Researcher: The target is the Stress-response A/B barrel domain-containing protein from *Fusarium solani* species complex, and the binder is an antibody Fv with a heavy chain (HC) and a light chain (LC), each numbered sequentially.
Target sequence: MANRVHRITMFKMPSEADRAVLLEQYNKLSANQQKDGKPYILSMVVGAADEDARSQGYHFVSKTEFASMEDMKYYDEECKAHSDLKTTVKTLGVQGVLTIYFKPQAIGGIDNA
Starting HC and LC sequences: VH: QVQLQQPGAELVMPGASVKLSCKASGYSFMGHYMHWVKQRPGEGLEWIGEILPYDGKTNDNQKFKGKATLTVDKSSSTAYMQLSSLTSEDSAVYYCARDKNYDDVPDGMDYWGQGTSVTVSS VL: DIQMTQSPSSLSASLGGKVTITCKASQDVFIFLAWYQHKPGKGPRLLIHYTSILHPGIPSRFSGSGSGRDYSFSISNLEPVDIATYYCLQSRRPSTFGAGTKLELK

The predicted pose of the binder on its target:
């Protein structure tokens, strides 16, 4: 199987109301994302962080997986559904953001072993 | 490489209109907001508005409502700003600038055109 | 609309010194605050975005901080190349620039 590109974006977003709007936007993203008329995001898991001091003020996480760097670049620069999400995000109380992407160097766990 | 090409100068008559162009290359035009910024001689930068090429929707500075109209031509990757009813107050350098857009939270204008100098003469 | 009050309008400082420029927003702008350098005859240059994150290629002697309505920008170890006008920009819609700060070296 092709090695996926994994991406994590974390938000500092103290307002619960704003996080609910953001979650709705990610649900719309999941429903509407397409490349050449077909869904292309291989996995998307999104949620509010549980309370923990180690979270360092991050309240919300989006994890996505792509077949290639080309598809992640498409997500960033060409995906209409992602552009719609970004438009809404500018109306929300974002106090911090961190994005990391990577290809797996080790894979494990009961379901992957 | 990312480039935003603007004409260097426009000499126009009072009361006329002018359509300024900003031809983009080296990146995916559709998903990046294009901003327009005005600077009169000896004055500060003034944000005019932005347009998303994907759907043509704009966010505009109210001060420029009725003065500036933002459009795009998707097929040529070109953004336009039309300035109408020109007066001497419109004599300025006008920049286009690309919004940085590699994250779920867009921010920052990372590439700028060299600017078009508009001179409104009698 | 969100007004940005930038202070001071001009300042003069010595080589190797430190300066601080402030912007105060009329409403909360959260992370949506950037700083630009503008020299005559050139397009502006992005220095800092997301309030405090250096744009690639920008020296670490530039820094930004703030939250809510109150934002600061500093340059340490001032060099002759830092002679420019500096602007904050809030990018909540609609965007607005501060009035600018003209920096001169003594």
């Amino acid at each position: 199987m092709a090695n996926r590109v994994h991406r994590i974006t974390m938000f500092k977003m103290p307002s619960e109301a704003d996080r609910a709007v953001l979650l709705e936007q990610y649900n719309k993203l999941s429903a509407n994302q397409q490349k050449d008329g077909k869904p292309y995001i291989l996995s998307m898991v999104v949620g509010a962080a549980d309370e923990d001091a180690r979270s360092q003020g991050y309240h919300f996480v989006s994890k996505t997986e792509f077949a290639s760097m080309e598809d992640m670049k498409y997500y960033d620069e060409e995906c209409k559904a992602h552009s719609d999400l970004k438009t809404t995000v500018k109306t929300l109380g974002v106090q911090g953001v961190l994005t990391i992407y990577f290809k797996p160097q080790a894979i494990g766990g009961i379901d992957n072993a | 490489q990312v480039q935003l090409q603007q004409p260097g100068a426009e000499l126009v008559m009072p009361g006329a209109s002018v359509k300024l162009s900003c031809k983009a290359s080296g990146y995916s035009f559709m998903g990046h907001y294009m901003h327009w910024v005005k600077q009169r001689p000896g004055e500060g930068l003034e944000w005019i508005g932005e347009i998303l090429p994907y759907d043509g929707k704009t966010n505009d500075n109210q001060k420029f409502k009725g003065k500036a109209t933002l459009t795009v031509d998707k097929s040529s990757s070109t953004a336009y700003m039309q300035l109408s009813s020109l007066t001497s107050e419109d004599s300025a350098v006008y920049y286009c600038a690309r919004d940085k857009n590699y994250d779920d939270v867009p921010d920052g204008m990372d590439y700028w055109g060299q600017g078009t100098s508009v001179t409104v003469s009698s | 609309d969100i007004q940005m009050t930038q202070s001071p309008s001009s300042l003069s400082a010595s080589l190797g010194g430190k300066v601080t420029i402030t912007c105060k927003a009329s409403q909360d702008v959260f992370i949506f605050l950037a700083w630009y350098q503008h020299k005559p005859g050139k397009g502006p240059r992005l220095l800092i975005h997301y309030t405090s994150i250096l744009h690639p290629g920008i020296p670490s002697r530039f820094s930004g901080s703030g939250s809510g309505r109150d934002y600061s920008f500093s340059i340490s170890n001032l060099e002759p190349v830092d002679i420019a006008t500096y602007y904050c920009l809030q990018s909540r819609r609609p965007s607005t620039f501060g009035a600018g700060t003209k920096l001169e070296l003594k």
Structures and binding effects alike are computed here, not measured; they are plausible, but remain predictions. The first candidate carries HC P106→L, in CDR-H3, and LC I53→R, in CDR-L2. Would you be able to tell me whether P106→L/I53→R damages the interface between this binder and the target?

Modeller: No, it is predicted to benefit binding, so this candidate becomes the reference. HC L106 keeps the packing P106 had against target K86 and K90. LC I53 has no steady target contact, whereas R53 hydrogen-bonds to the backbone of target V97. A likely contribution is that arginine brings polar, hydrogen-bonding chemistry that isoleucine lacks. Some contacts go, including HC Y102 against E77, and the two substitutions are not separated, so neither can claim the gain.

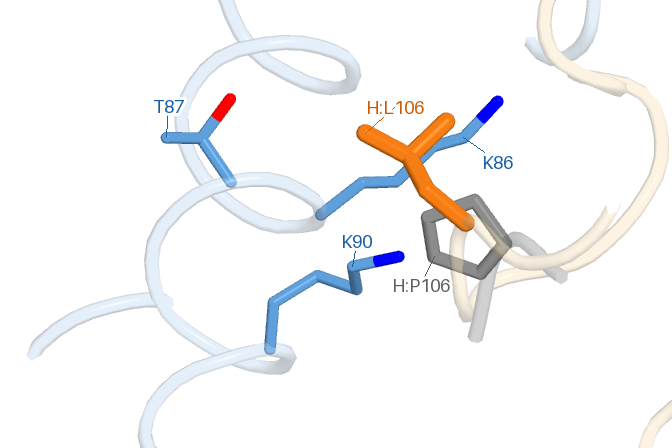
HC P106→L beside target K86, T87 and K90, with the old side chain in gray, the new one in orange and the target's residues in blue. These views use one predicted model apiece and draw its polar contacts as dashes; the text follows the consensus of the predictions, so the two can differ.

Researcher: Next, two light-chain substitutions on that reference: F32→Y in CDR-L1 and R92→S in CDR-L3. Does F32→Y/R92→S disrupt the binder's association with the target?

Modeller: Yes, association is predicted to be weaker, and the reference stays. LC Y32 keeps F32's packing on target K90 and V94 and adds hydrogen bonds to the backbone of V89 and L92. LC R92, however, hydrogen-bonds to the backbone of T91, and S92 makes no steady contact. Serine is much shorter, which probably explains that loss. Further away, HC D55 also loses its salt bridge with target K80. The pair is tested together, so the blame can't be assigned.

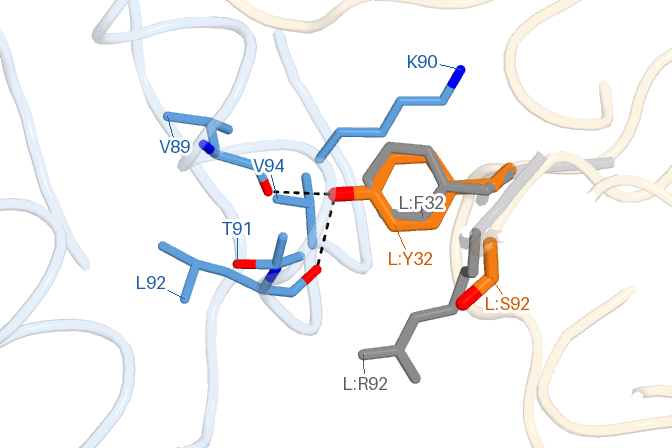
LC F32→Y and R92→S with target V89, K90, T91, L92 and V94.

Researcher: Now the heavy chain: Y33→W in CDR-H1 and N101→Q in CDR-H3. Classify the Y33→W/N101→Q variant as affinity-enhancing, affinity-reducing or neutral toward the target.

Modeller: Affinity-enhancing, by prediction, and it becomes the new reference. The contacts alone don't show why. HC Y33 hydrogen-bonds to target T87, while W33 only grazes S83 and T87. N101 hydrogen-bonds to the backbone of D76 and, through its own backbone, to K86; Q101 reaches K86 with a hydrogen bond of its own. Glutamine keeps asparagine's amide on a longer side chain, which may help preserve a link to K86. Neighbouring HC H32 also gains packing on E77. Which substitution matters more remains open.

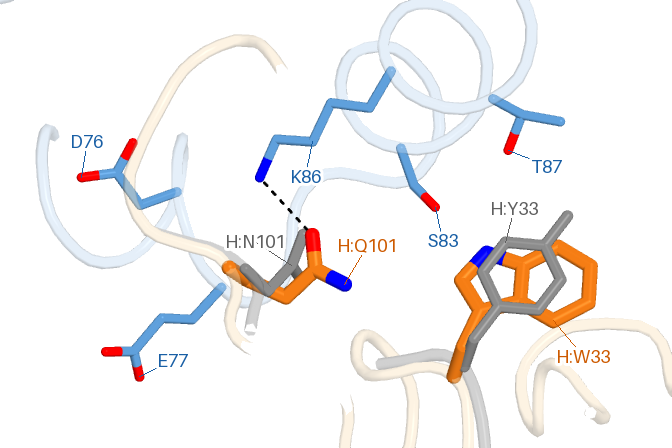
HC N101→Q and Y33→W with target D76, E77, S83, K86 and T87.

Researcher: LC F32→Y returns on this reference, now with LC P94→G in CDR-L3. Choose one label for F32→Y/P94→G: beneficial, detrimental or neutral.

Modeller: Detrimental, and the predicted drop is large; the reference is unchanged. LC Y32 again holds target K90 and V94 and hydrogen-bonds to the backbone of V89 and L92. P94 has no steady contact to lose, and G94 only brushes K90. What disappears is elsewhere: the HC D103 backbone hydrogen bond to K86 and the LC R92 hydrogen bond to the backbone of T91. Glycine is more flexible than proline, so a looser CDR-L3 may contribute. This is the second unfavorable pair containing F32→Y, though neither tests it alone.

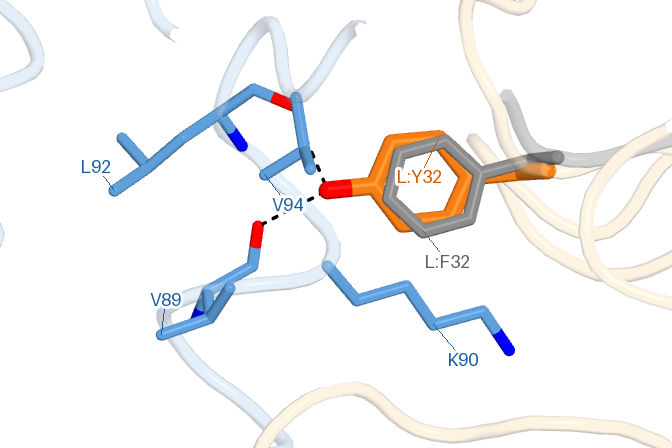
LC F32→Y with target V89, K90, L92 and V94.

Researcher: Take HC Y54→H in CDR-H2 with LC S91→L in CDR-L3. Determine whether binding rises after Y54→H/S91→L.

Modeller: No, it is predicted to fall, and the reference holds its place. HC Y54 hydrogen-bonds to the backbone of target E78 and packs on E78 and K80. H54 keeps the hydrogen bond and the K80 packing but gives up the packing on E78, plausibly because its ring is smaller. LC S91 makes a backbone hydrogen bond to K90 that L91 loses. HC D103 also loses its hydrogen bond to T99. A few contacts appear, such as LC F30 on V94, but they evidently don't compensate in the prediction.

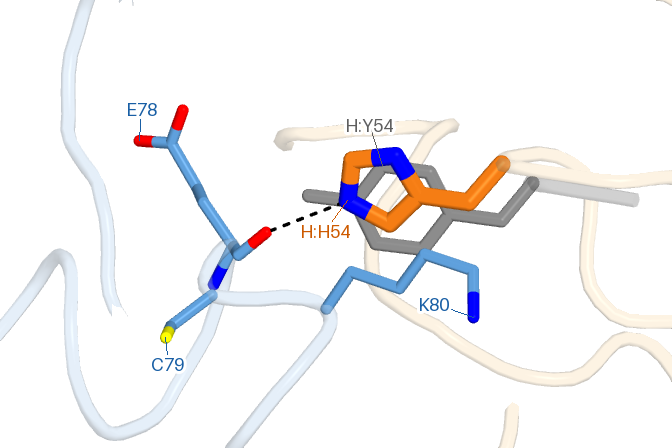
HC Y54→H with target E78, C79 and K80.

Researcher: What about HC D103→Y in CDR-H3 together with LC R93→H in CDR-L3? Would you be able to tell me whether D103→Y/R93→H damages the interface?

Modeller: Yes, binding is predicted to suffer badly, so the reference stands. HC D103 makes a backbone hydrogen bond to target K86, which survives, and a hydrogen bond to T99, which Y103 replaces with packing. The bulkier tyrosine may disturb its surroundings: neighbouring V105 loses its packing on V97. LC R93 has only light contact with T87 and K90, and H93 has none that is steady. LC R92 also loses the backbone of T91. The two substitutions' shares can't be told apart.

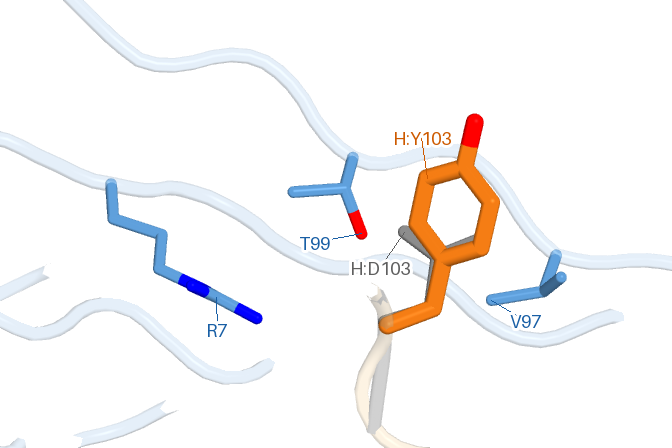
HC D103→Y with target R7, V97 and T99.

Researcher: Staying in CDR-H3, consider HC D103→L with HC D104→Y. Does D103→L/D104→Y disrupt the binder's association with the target?

Modeller: Yes, severely, according to the prediction, and the reference is kept. The model finds no placement reliable enough to read new contacts from, so only what is at stake can be described. HC D104 forms a salt bridge with target R7, packs on T9 and hydrogen-bonds to Y26 and H82; D103 hydrogen-bonds to T99. Neither leucine nor tyrosine carries aspartate's negative charge, so losing the R7 salt bridge is a likely part of the problem.

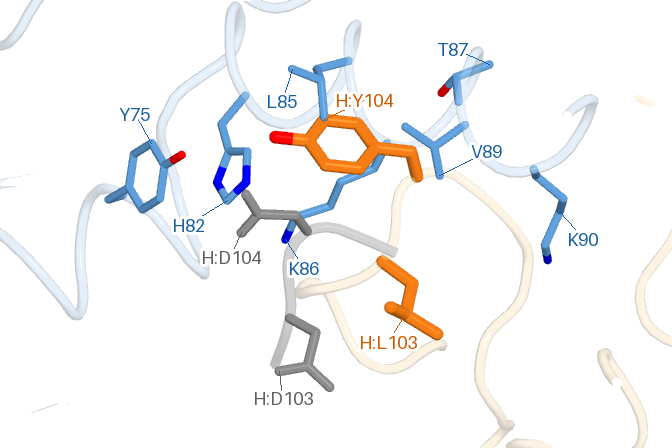
HC D104→Y and D103→L, laid onto the earlier design's pose, with target Y75, H82, L85, K86, T87, V89 and K90.

Researcher: Then a smaller replacement at the same position, HC D104→S, alongside LC F32→P in CDR-L1. Classify the D104→S/F32→P variant as affinity-enhancing, affinity-reducing or neutral.

Modeller: Affinity-reducing, with a large predicted loss; the reference remains. Again the modelled pose is too uncertain to give new contacts. Serine is polar but uncharged, so it can't replace D104's salt bridge with target R7. At LC 32, proline lacks the aromatic ring that packs on K90 and V94. Either could hurt, and this candidate doesn't say which does.

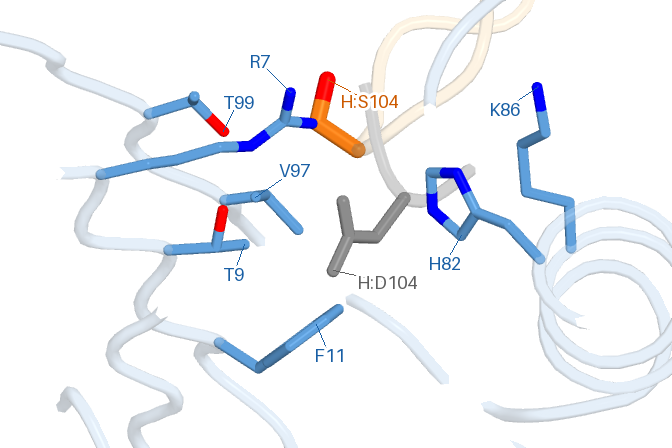
HC D104→S with target R7, T9, F11, H82, K86, V97 and T99.

Researcher: Moving to CDR-H1, HC G31→R is combined with LC R93→N in CDR-L3. Choose one label for G31→R/R93→N: beneficial, detrimental or neutral.

Modeller: Detrimental, again by a wide predicted margin, and the reference doesn't change. The contacts don't really explain it. HC G31 only skims target E77 and S83, whereas R31 packs on E78 and hydrogen-bonds to its backbone, which looks like a gain. Against that, HC H32 loses its packing on E77, and LC N93 retains only a slight touch on K90. An apparently richer local contact is no guarantee of a better prediction.

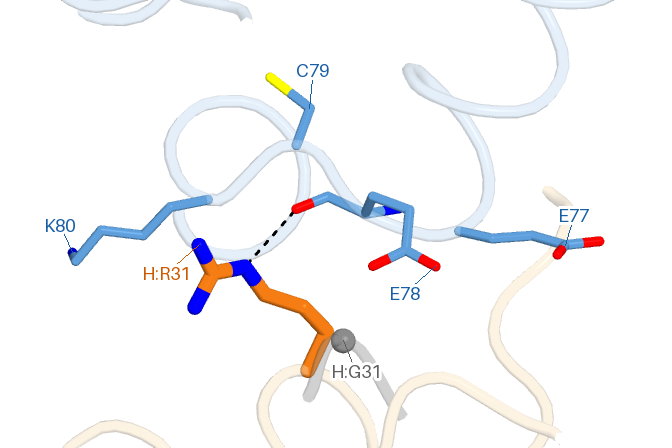
HC G31→R with target E77, E78, C79 and K80.

Researcher: Try threonine there instead: HC G31→T, with LC F30→I in CDR-L1. Determine whether binding rises after G31→T/F30→I.

Modeller: No, it is predicted to fall sharply, leaving the reference in place. Here too the local contacts look fuller. HC T31 hydrogen-bonds to the backbone of target E77, packs on E78 and makes a backbone hydrogen bond to S83. LC I30 keeps F30's packing on G93 and adds V94 and Q95. The visible losses are HC D104's hydrogen bond to Y26 and LC R92's to the backbone of T91. They may contribute, but they don't clearly account for so large a drop.

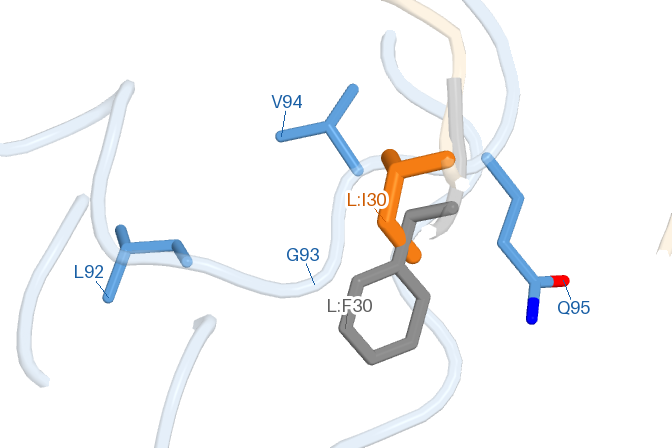
LC F30→I with target L92, G93, V94 and Q95.

Researcher: And valine, HC G31→V, paired with HC Y102→N in CDR-H3? Would you be able to tell me whether G31→V/Y102→N damages the interface?

Modeller: No, binding is predicted to hold about level, and with no improvement the reference is retained. HC V31 packs on target E78 and K80 and makes a backbone hydrogen bond to S83; Y102 and N102 both touch the target only lightly. HC W33 gains a hydrogen bond to, and packing on, T87. Meanwhile HC D55 loses its salt bridge with K80, and D103 its hydrogen bond to T99, though D104 picks one up there. Gains and losses may roughly cancel.

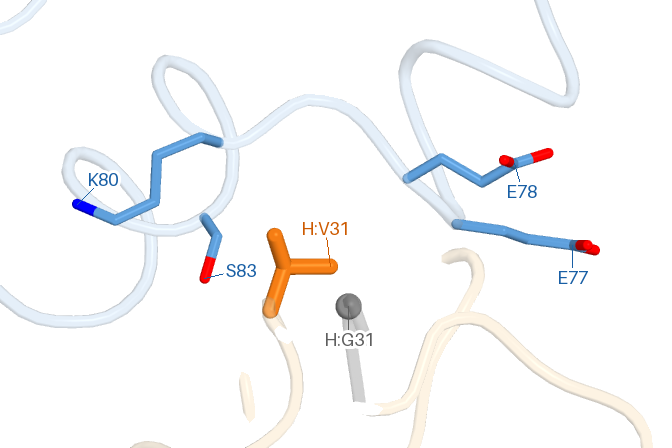
HC G31→V with target E77, E78, K80 and S83.

Researcher: Next come HC D55→W in CDR-H2 and LC F32→D in CDR-L1. Does D55→W/F32→D disrupt association with the target?

Modeller: Yes, the predicted disruption is large, and the reference stays. No dependable pose emerges, so the new side chains' contacts are unknown. HC D55 forms a salt bridge with target K80, which uncharged tryptophan can't make. LC F32 packs on K90 and V94; aspartate could in principle suit the lysine, but it gives up the aromatic surface beside the valine. Both changes are plausible causes.

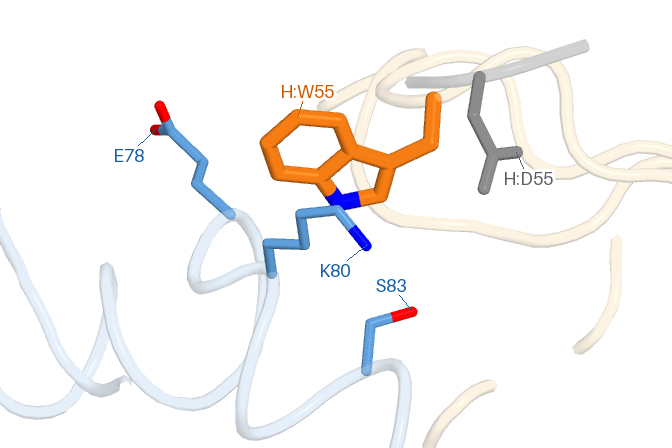
HC D55→W with target E78, K80 and S83.

Researcher: A gentler-looking change, HC V105→I in CDR-H3, comes with LC R92→E in CDR-L3. Classify the V105→I/R92→E variant as affinity-enhancing, affinity-reducing or neutral.

Modeller: Affinity-reducing, and strongly so in the prediction; the reference is untouched. The pose is again too unsure to show what replaces the old contacts. HC V105 packs on target F11, V89 and V97, and isoleucine is still hydrophobic but larger, so a tight fit could suffer. LC R92 hydrogen-bonds to the backbone of T91, and glutamate reverses its charge. The prediction doesn't separate the two.

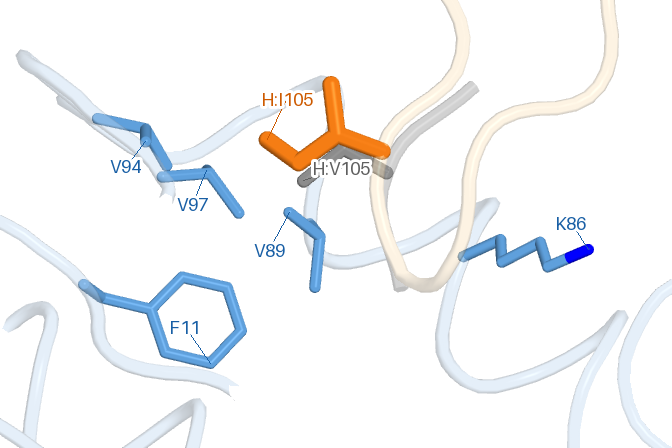
HC V105→I with target F11, K86, V89, V94 and V97.

Researcher: Finally for CDR-L1, LC F30→R and LC I31→V together. Choose one label for F30→R/I31→V: beneficial, detrimental or neutral.

Modeller: Detrimental, with a large predicted loss, so the reference is kept. The modelled placement can't be trusted for new contacts. LC F30 packs on target G93, while I31 packs on V94, Q95 and G96 and pairs backbone to backbone with V94. Valine is close to isoleucine in character, but arginine replaces an aromatic ring with a charged chain, so F30→R is the more drastic change. That makes it a suspect, not a proven cause.

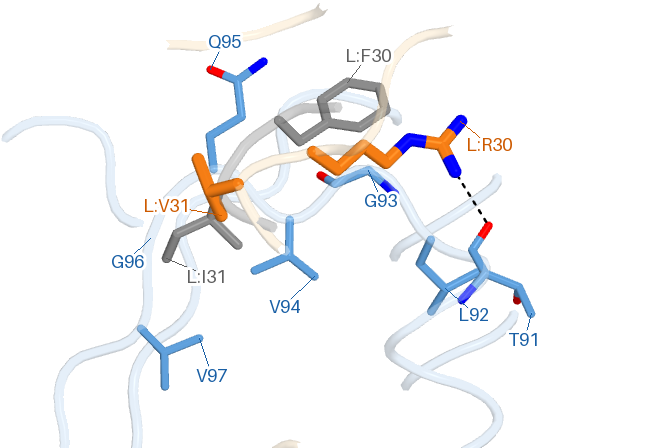
LC F30→R and I31→V with target T91, L92, G93, V94, Q95, G96 and V97.

Researcher: Which design stands at the end, and what does this target want from a binder?

Modeller: The best predicted design is the reference carrying HC P106→L, Y33→W and N101→Q, with LC I53→R.
Final HC and LC sequences: VH: QVQLQQPGAELVMPGASVKLSCKASGYSFMGHWMHWVKQRPGEGLEWIGEILPYDGKTNDNQKFKGKATLTVDKSSSTAYMQLSSLTSEDSAVYYCARDKQYDDVLDGMDYWGQGTSVTVSS VL: DIQMTQSPSSLSASLGGKVTITCKASQDVFIFLAWYQHKPGKGPRLLIHYTSRLHPGIPSRFSGSGSGRDYSFSISNLEPVDIATYYCLQSRRPSTFGAGTKLELK

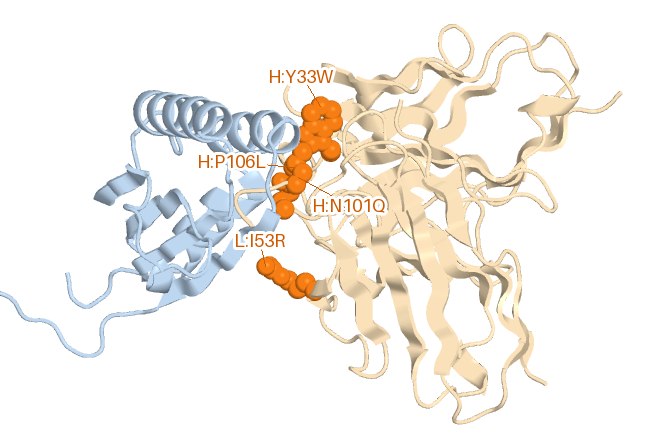
The whole final complex, with the target in pale blue, the binder in pale orange and the side chains that differ from the start as orange spheres.

Its modelled interface is only moderately confident, so these lessons are what the predictions favor. In CDR-H3, keep acids at HC D103 and D104: D104 meets target R7, T9, Y26 and H82, D103 meets K86 and T99, and every replacement tried there sits in a much weaker candidate. Keep V105 compact and hydrophobic against F11, V89 and V97. Leucine at 106 and glutamine at 101 suit the K86 side, though each arrived with a partner.

In CDR-H2, Y54 offers an aromatic ring to E78 and K80, and D55 an acid to K80. That salt bridge may not be indispensable, since the G31→V/Y102→N candidate loses it and holds level. On the light chain, favor aromatic F30 and F32 and hydrophobic I31 along G93 to G96 and K90, with arginine at 92 for the T91 backbone and at 53 for the V97 backbone.

Avoid removing the acids that face R7 and K80, and be wary of even modest changes at LC F32, where tyrosine adds hydrogen bonds yet appears only in weaker candidates. At HC G31, arginine and threonine accompany large losses and valine a level result, so added contacts there are no promise of gain. Most substitutions were tested in pairs, so single changes would be needed to settle which side chain is responsible.